The target is toluene-4-monooxygenase system protein D.

Target sequence: MKNPVGPILRMGDEVEQVIAAIEDDNPDKEIEVVDRGAYVRVQGEDRVVLTEETLRRYLGSEFEIRSLETMMSSFAGRAITTSGAIVWERISARKAAAAGKGVRA

Starting binder sequence: SLLLNLALNGIPGPNLRSILIKENSVTLRFFVKDDPDQPEPDLKVTFRKEGDGYKMVSVEVKPGALEKFEKLFSDFSPEWAKAFEEVKAFLNQ

The two are predicted to dock like this:
């Protein structure tokens, strides 16, 4: 896996459900799960998405995505959080940087 | 900030393993060693949104790591070396 991205989660009762949600949100991607005892490293190549909608299917309709932030001890990649999802992306430019200058640099 | 521009444009750099982007802040997290299981960075630089841009507001570096990062940034490229001067300037104010 060349550009692994994704969360490092504290081991706990909810970790298996979070992993399942990640797998559901990334169905065409190999999700690697590395169990280190106190932590579980969950990773995919280039981009991994996790949505509140999917988290709620596994963890209950009242689950809030910000609770994931307290479970996530660390992560690899560029983590972009919104009210409905968290996305981990590769940091290194690939093709998009060839589009030239943005509005602000 | 040259440092922030290099990081956000995805320019390959010295052990920048994670970037946290929130609504009003960006945190760059650098690691001395390439250990994917290390949870806490050795150098953490936080920028906060102010007006149309971002301002460096925090630098947290583990004891003894600053010299290692100066070498890592310098060895990587002239641009990253220049960007590291921003970190040093912040620490000297």
């Amino acid at each position: 896996m060349k550009n692994p991205v994704g969360p490092i989660l504290r081991m706990g009762d909810e970790v298996e459900q979070v992993i399942a949600a990640i797998e559901d949100d990334n169905p065409d991607k190999e999700i690697e799960v590395v169990d280190r005892g106190a932590y579980v490293r969950v990773q995919g190549e280039d981009r991994v998405v996790l949505t509140e909608e999917t988290l709620r299917r596994y963890l209950g309709s009242e689950f809030e995505i910000r609770s994931l932030e307290t479970m996530m001890s660390s992560f690899a990649g560029r983590a972009i959080t919104t009210s409905g999802a968290i996305v981990w992306e590769r940091i290194s430019a690939r093709k998009a940087a060839a589009a030239g200058k943005g509005v602000r640099a | 900030s040259l440092l922030l521009n290099l990081a956000l444009n995805g320019i390959p750099g010295p052990n920048l393993r994670s970037i946290l982007i929130k609504e009003n802040s960006v945190t760059l997290r650098f690691f001395v060693k390439d250990d994917p299981d290390q949870p806490e960075p050795d150098l953490k630089v936080t920028f906060r949104k102010e007006g149309d841009g971002y301002k460096m507001v925090s630098v947290e570096v583990k004891p003894g790591a600053l010299e290692k990062f100066e070498k890592l940034f310098s060895d990587f490229s002239p641009e990253w070396a220049k960007a590291f001067e921003e970190v040093k300037a912040f620490l000297n104010q």

Every structure and outcome here reflects how a prediction model sees the interface, and none comes from an experiment.

The first variant, Gly10Ile in a binder loop, is predicted to bind worse than the starting design. Gly10 makes a backbone hydrogen bond to target Ala93, whereas the isoleucine version cannot be placed reliably on the target. A branched side chain may prevent the loop from taking the shape that this bond requires.

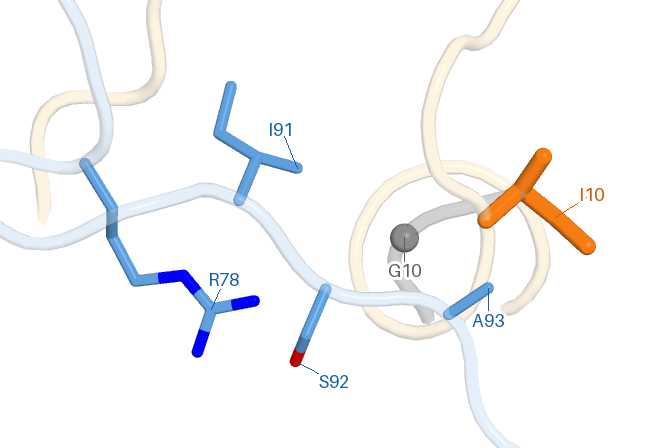
Gly10Ile, with the old residue in gray, the new one in orange, and target Arg78, Ile91, Ser92 and Ala93 in blue. Here and below, any dashes link polar atoms that lie close in one sampled model; the discussion ignores those that don't recur across predictions.

With Ile21Arg, in the binder's first strand, predicted affinity falls. Ile21 lies against target Arg78 and Ile80 while its backbone pairs with target Ala79. Arginine leaves the binding mode uncertain, plausibly because it trades hydrophobic packing for a positive charge beside another arginine.

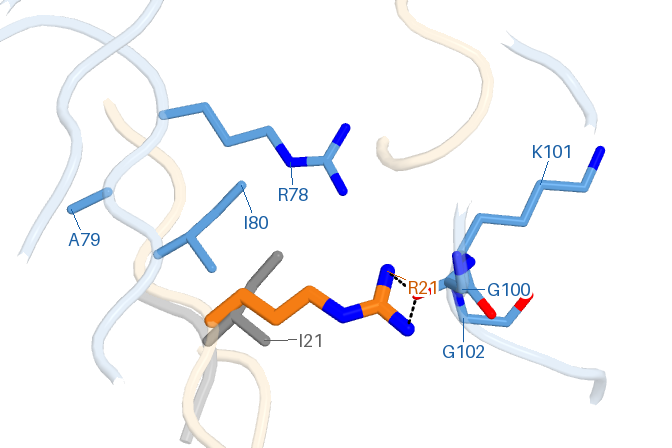
Ile21Arg beside target Arg78, Ala79 and Ile80.

Leu20Glu, in the same strand, leaves predicted affinity about the same. Glutamate rests against target Phe75 as leucine does, and binder Arg17 gains contact with target Ala76. The carbon stem of glutamate may supply enough packing, but the starting sequence remains the working design.

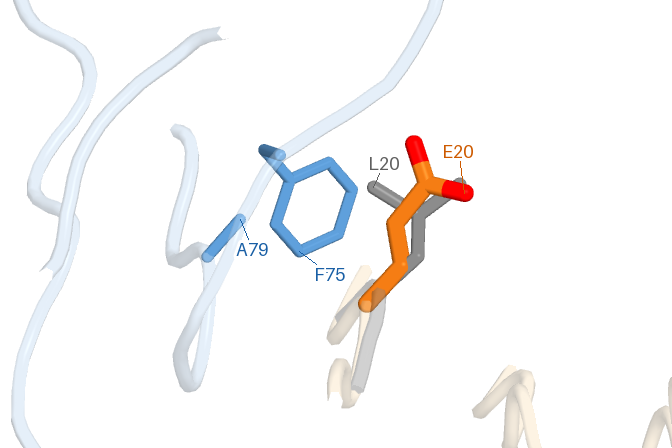
Leu20Glu with target Phe75 and Ala79.

The binder loop change Pro36Phe is expected to reduce affinity. Proline sits against target Arg41, and no dependable complex emerges with phenylalanine. The loop may need proline's rigidity or lack room for a large ring.

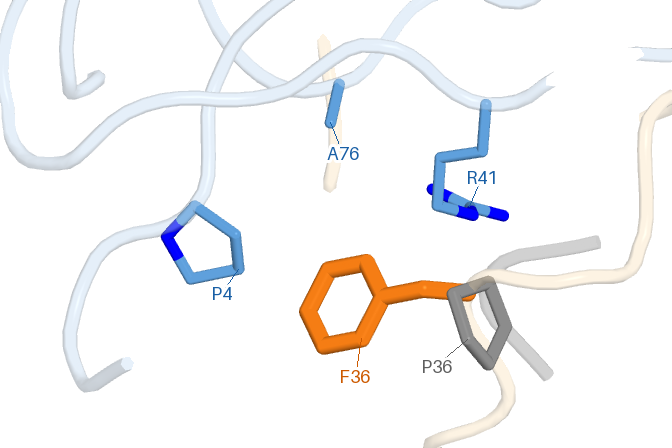
Pro36Phe near target Pro4, Arg41 and Ala76.

Ile19His, back in the first strand, brings a predicted loss. Ile19 pairs its backbone with target Gly77 and Ala79 and tucks against target Arg78 and Ile91. With histidine the binder's placement is uncertain, suggesting that a flat, polar ring is a poor substitute for branched hydrocarbon here.

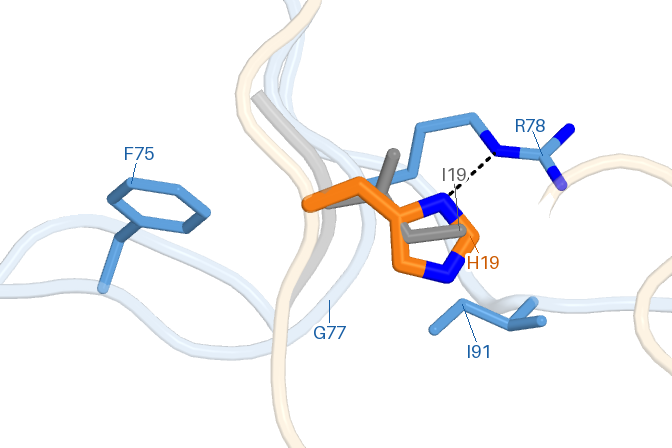
Ile19His among target Phe75, Gly77, Arg78 and Ile91.

Ala7Tyr, in the binder's first helix, is predicted to bind worse. Alanine hydrogen-bonds to target Arg78 through its backbone, while the tyrosine variant has no trustworthy bound arrangement. The much larger side chain may crowd the helix away from the target.

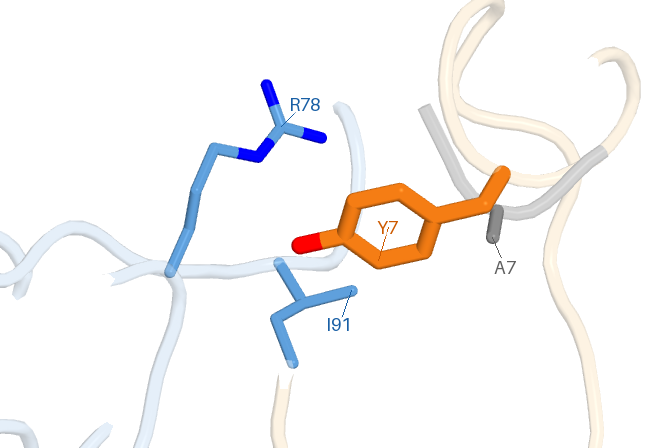
Ala7Tyr laid onto the earlier design's pose, with target Arg78 and Ile91.

With Ser18Gly, in the first strand, predicted affinity rises. Serine leans on target Phe75, whereas glycine only brushes target Phe75, Gly77 and Ile91. Elsewhere, binder Lys22 gains a salt bridge to target Glu69, and binder Ala7 loses its bond to target Arg78. Removing the side chain may let the strand settle differently, so the benefit need not arise at the changed residue. This variant becomes the working design.

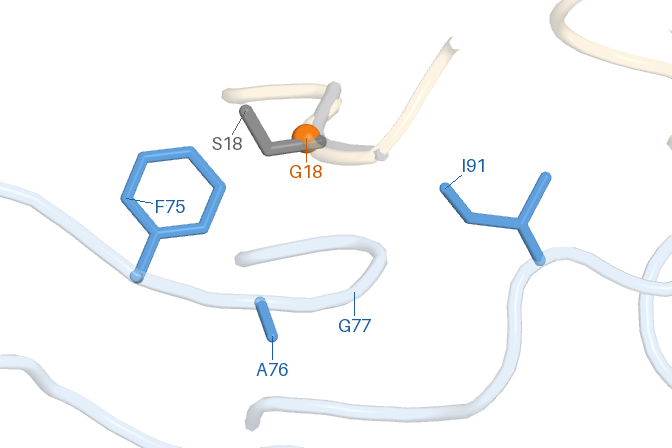
Ser18Gly alongside target Phe75, Ala76, Gly77 and Ile91.

On this background, Ala7Ser makes no appreciable difference to predicted affinity and is not kept. Both residues merely graze target Arg78 and Ile91. Taken with the tyrosine result, this suggests that size matters more than polarity at this helix position.

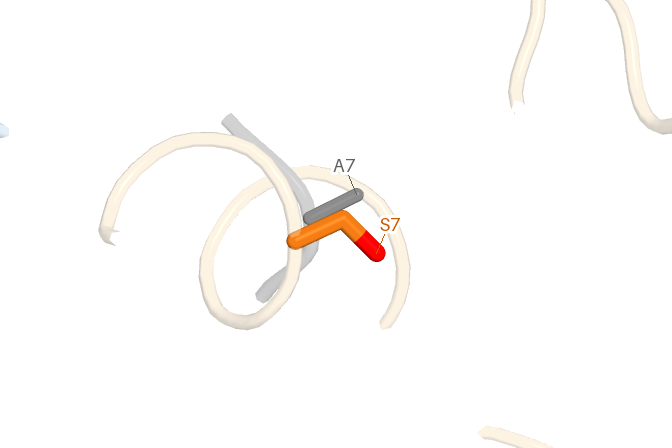
Ala7Ser, with no target residue close enough to be drawn.

Asp37Phe, in a binder loop, causes a large predicted loss. Aspartate lies against target Arg36 and forms salt bridges with both it and target Arg41. Phenylalanine offers these arginines no negative charge, which probably explains why the variant has no reliable placement.

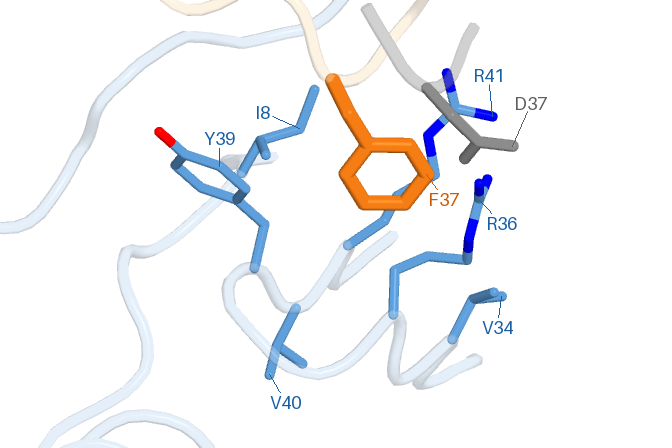
Asp37Phe with target Ile8, Val34, Arg36, Tyr39 and Arg41.

Lys22Asn, in the first strand, is expected to reduce affinity sharply. Lysine supplies the salt bridge to target Glu69, and with the shorter, neutral asparagine the complex becomes uncertain. The charge pair that appeared with Ser18Gly therefore seems to be an important anchor.

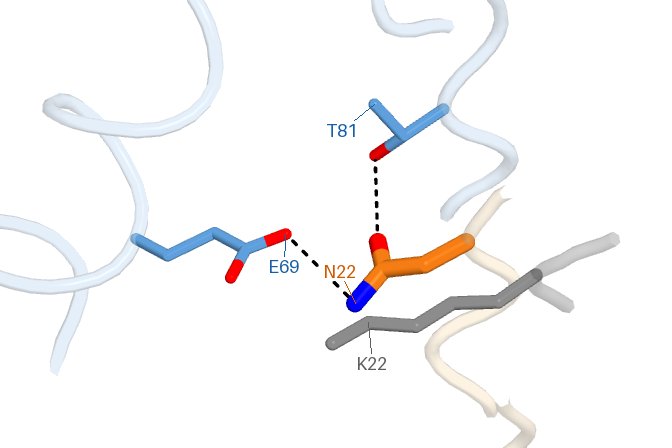
Lys22Asn near target Glu69 and Thr81.

The loop variant Pro39Ala is predicted to bind better. Both residues make a backbone hydrogen bond to target Ser74, so the contacts do not explain the gain, though removing the proline ring may let the loop relax. Ala39 joins Gly18 in the working design.

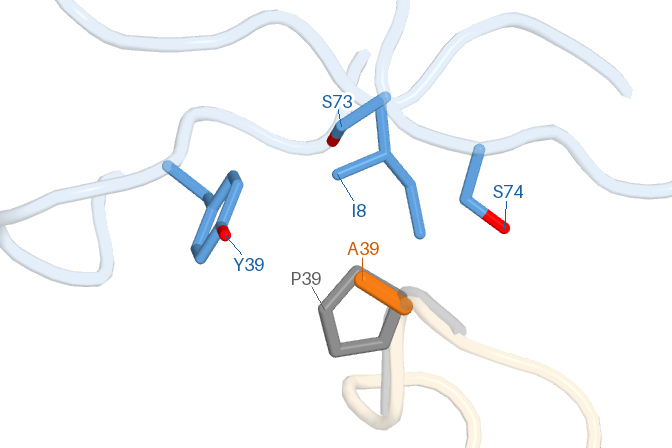
Pro39Ala beside target Ile8, Tyr39, Ser73 and Ser74.

Arg29Tyr, in the binder's second strand, is expected to enhance affinity. Arginine hydrogen-bonds to target Ser74 and touches target Phe75, while tyrosine packs against both, perhaps because its ring provides a broader, firmer surface.

The wider interface shifts too. Binder Leu20 now reaches target Ala79, and binder Ala39 gains packing with target Tyr39 and a backbone hydrogen bond to target Ser73. In exchange, binder Gly10 loses its bond to target Ala93, and binder Leu16 and Pro36 stop packing against target Ile91 and Arg41, respectively. Tyr29 is carried forward.

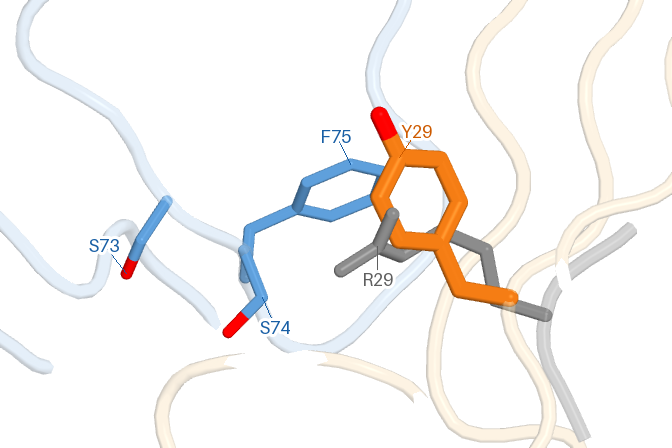
Arg29Tyr with target Ser73, Ser74 and Phe75.

With Glu40Arg, in a binder loop, predicted affinity falls steeply. Either residue makes only glancing contact with target Tyr39 and Ser74, so direct contacts do not account for the result. One possibility is that reversing the charge disfavors a loop that approaches target Arg36 and Arg41.

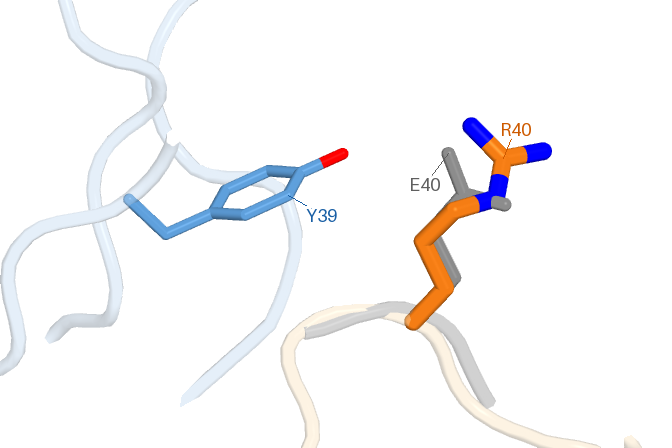
Glu40Arg near target Tyr39.

Arg17Met, in the first strand, is predicted to bind far worse. Arg17 hydrogen-bonds to target Ser74, lies against target Ala76 and pairs its backbone with target Gly77. Methionine keeps a long side chain but yields no dependable complex, suggesting that arginine's charged, hydrogen-bonding tip matters.

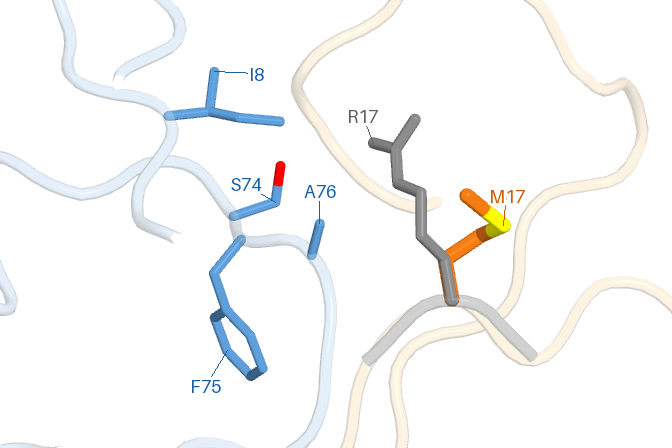
Arg17Met among target Ile8, Ser74, Phe75 and Ala76.

The loop change Pro41Ser gives a large predicted loss. Proline only skims target Ser73 and Ser74, and serine makes no consistent contact. Binder Tyr29 also loses its packing with target Ser74, and binder Leu8 and Tyr54 lose theirs with target Val103. This proline may serve mainly to hold other residues in position.

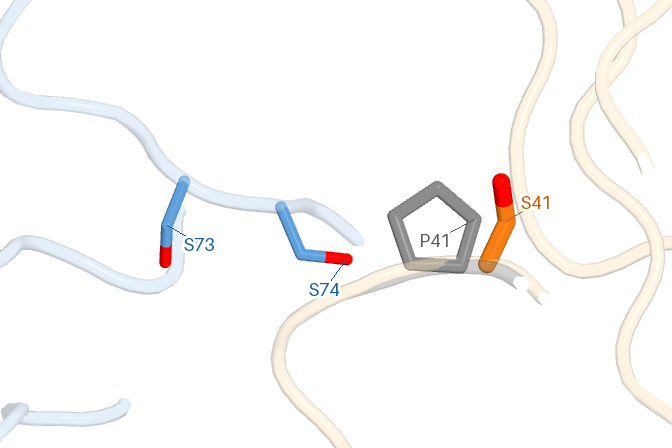
Pro41Ser beside target Ser73 and Ser74.

Ile19Leu, in the first strand, lowers predicted affinity. Leucine retains the backbone bonds to target Gly77 and Ala79 and the packing with target Arg78 and Ile91, yet binder Leu8 and Tyr54 lose contact with target Val103. Since histidine also fares worse, the site seems to favor isoleucine's particular shape as well as its hydrophobicity.

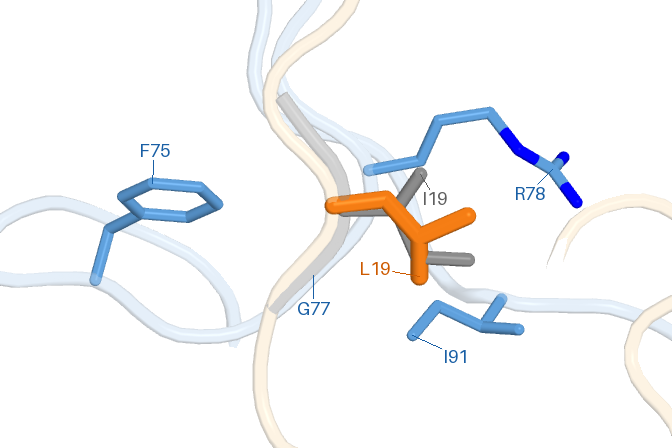
Ile19Leu with target Phe75, Gly77, Arg78 and Ile91.

Tyr29Gly, in the second strand, is expected to reduce affinity greatly. It removes the ring that covers target Ser74 and Phe75, and the bound arrangement becomes unreliable. Arginine and tyrosine both reach this patch, so a substantial side chain appears necessary, and glycine may also destabilize the strand.

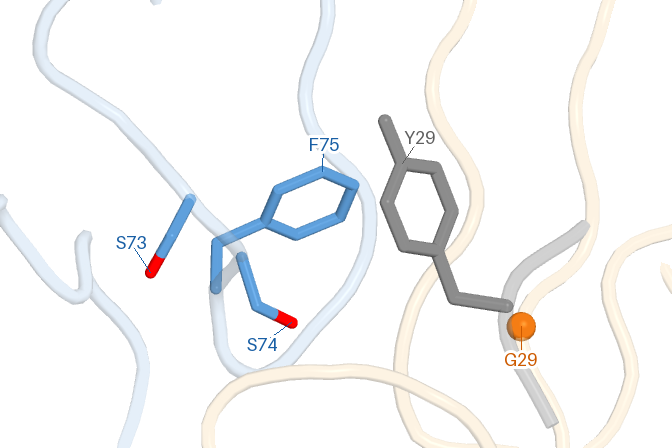
Tyr29Gly near target Ser73, Ser74 and Phe75.

With Asn9Glu, in the first helix, predicted affinity is essentially unchanged. Asparagine's hydrogen bond to target Arg104 gives way to faint contacts with target Ser92, Ala93 and Arg94, and binder Leu8 and Tyr54 again leave target Val103. Because that packing can disappear at little cost, its loss alone probably does not explain Pro41Ser or Ile19Leu. The working design keeps Asn9.

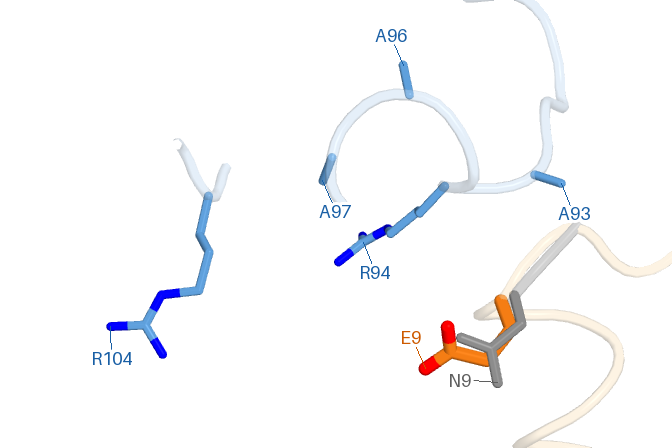
Asn9Glu with target Ala93, Arg94, Ala96, Ala97 and Arg104.

The best design overall combines Ser18Gly, Pro39Ala and Arg29Tyr. It is predicted to bind far better than the starting design, and its interface is modelled with confidence.

Final binder sequence: SLLLNLALNGIPGPNLRGILIKENSVTLYFFVKDDPDQAEPDLKVTFRKEGDGYKMVSVEVKPGALEKFEKLFSDFSPEWAKAFEEVKAFLNQ

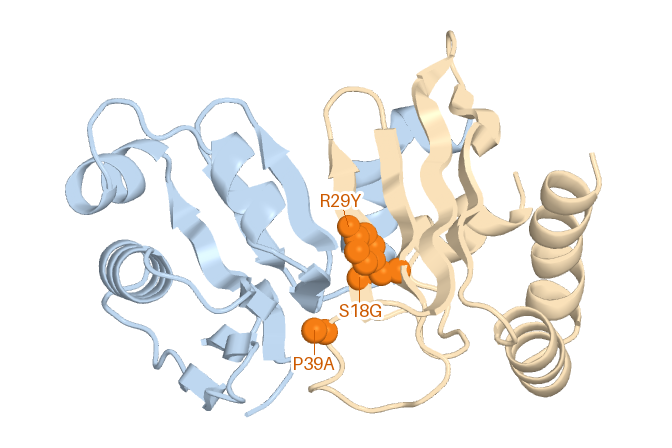
The whole final complex, with the target in pale blue, the binder in pale orange and the side chains that differ from the start as orange spheres.

For this target, the predictions favor a binder strand whose backbone, at positions 17, 19 and 21, pairs with target Gly77, Ala79 and Thr81. That strand does best with arginine at 17 to reach target Ser74, glycine at 18, and isoleucines at 19 and 21 to pack around target Arg78, Ile80 and Ile91. Complementary charges appear to anchor it, with binder Lys22 facing target Glu69 and binder Asp37 facing target Arg36 and Arg41. Tyrosine is preferred at binder position 29, against target Ser74 and Phe75. In the binder's loop, the favored residues are prolines at 36 and 41, alanine at 39 and glutamate at 40.

Serine at binder position 7 and glutamate at 9 or 20 appear tolerable. The predictions argue against bulky replacements at 7, 10 and 36, arginine at 21 or 40, histidine or even leucine at 19, stripping the side chain from 29, serine in place of Pro41, and removing the charge at 17, 22 or 37.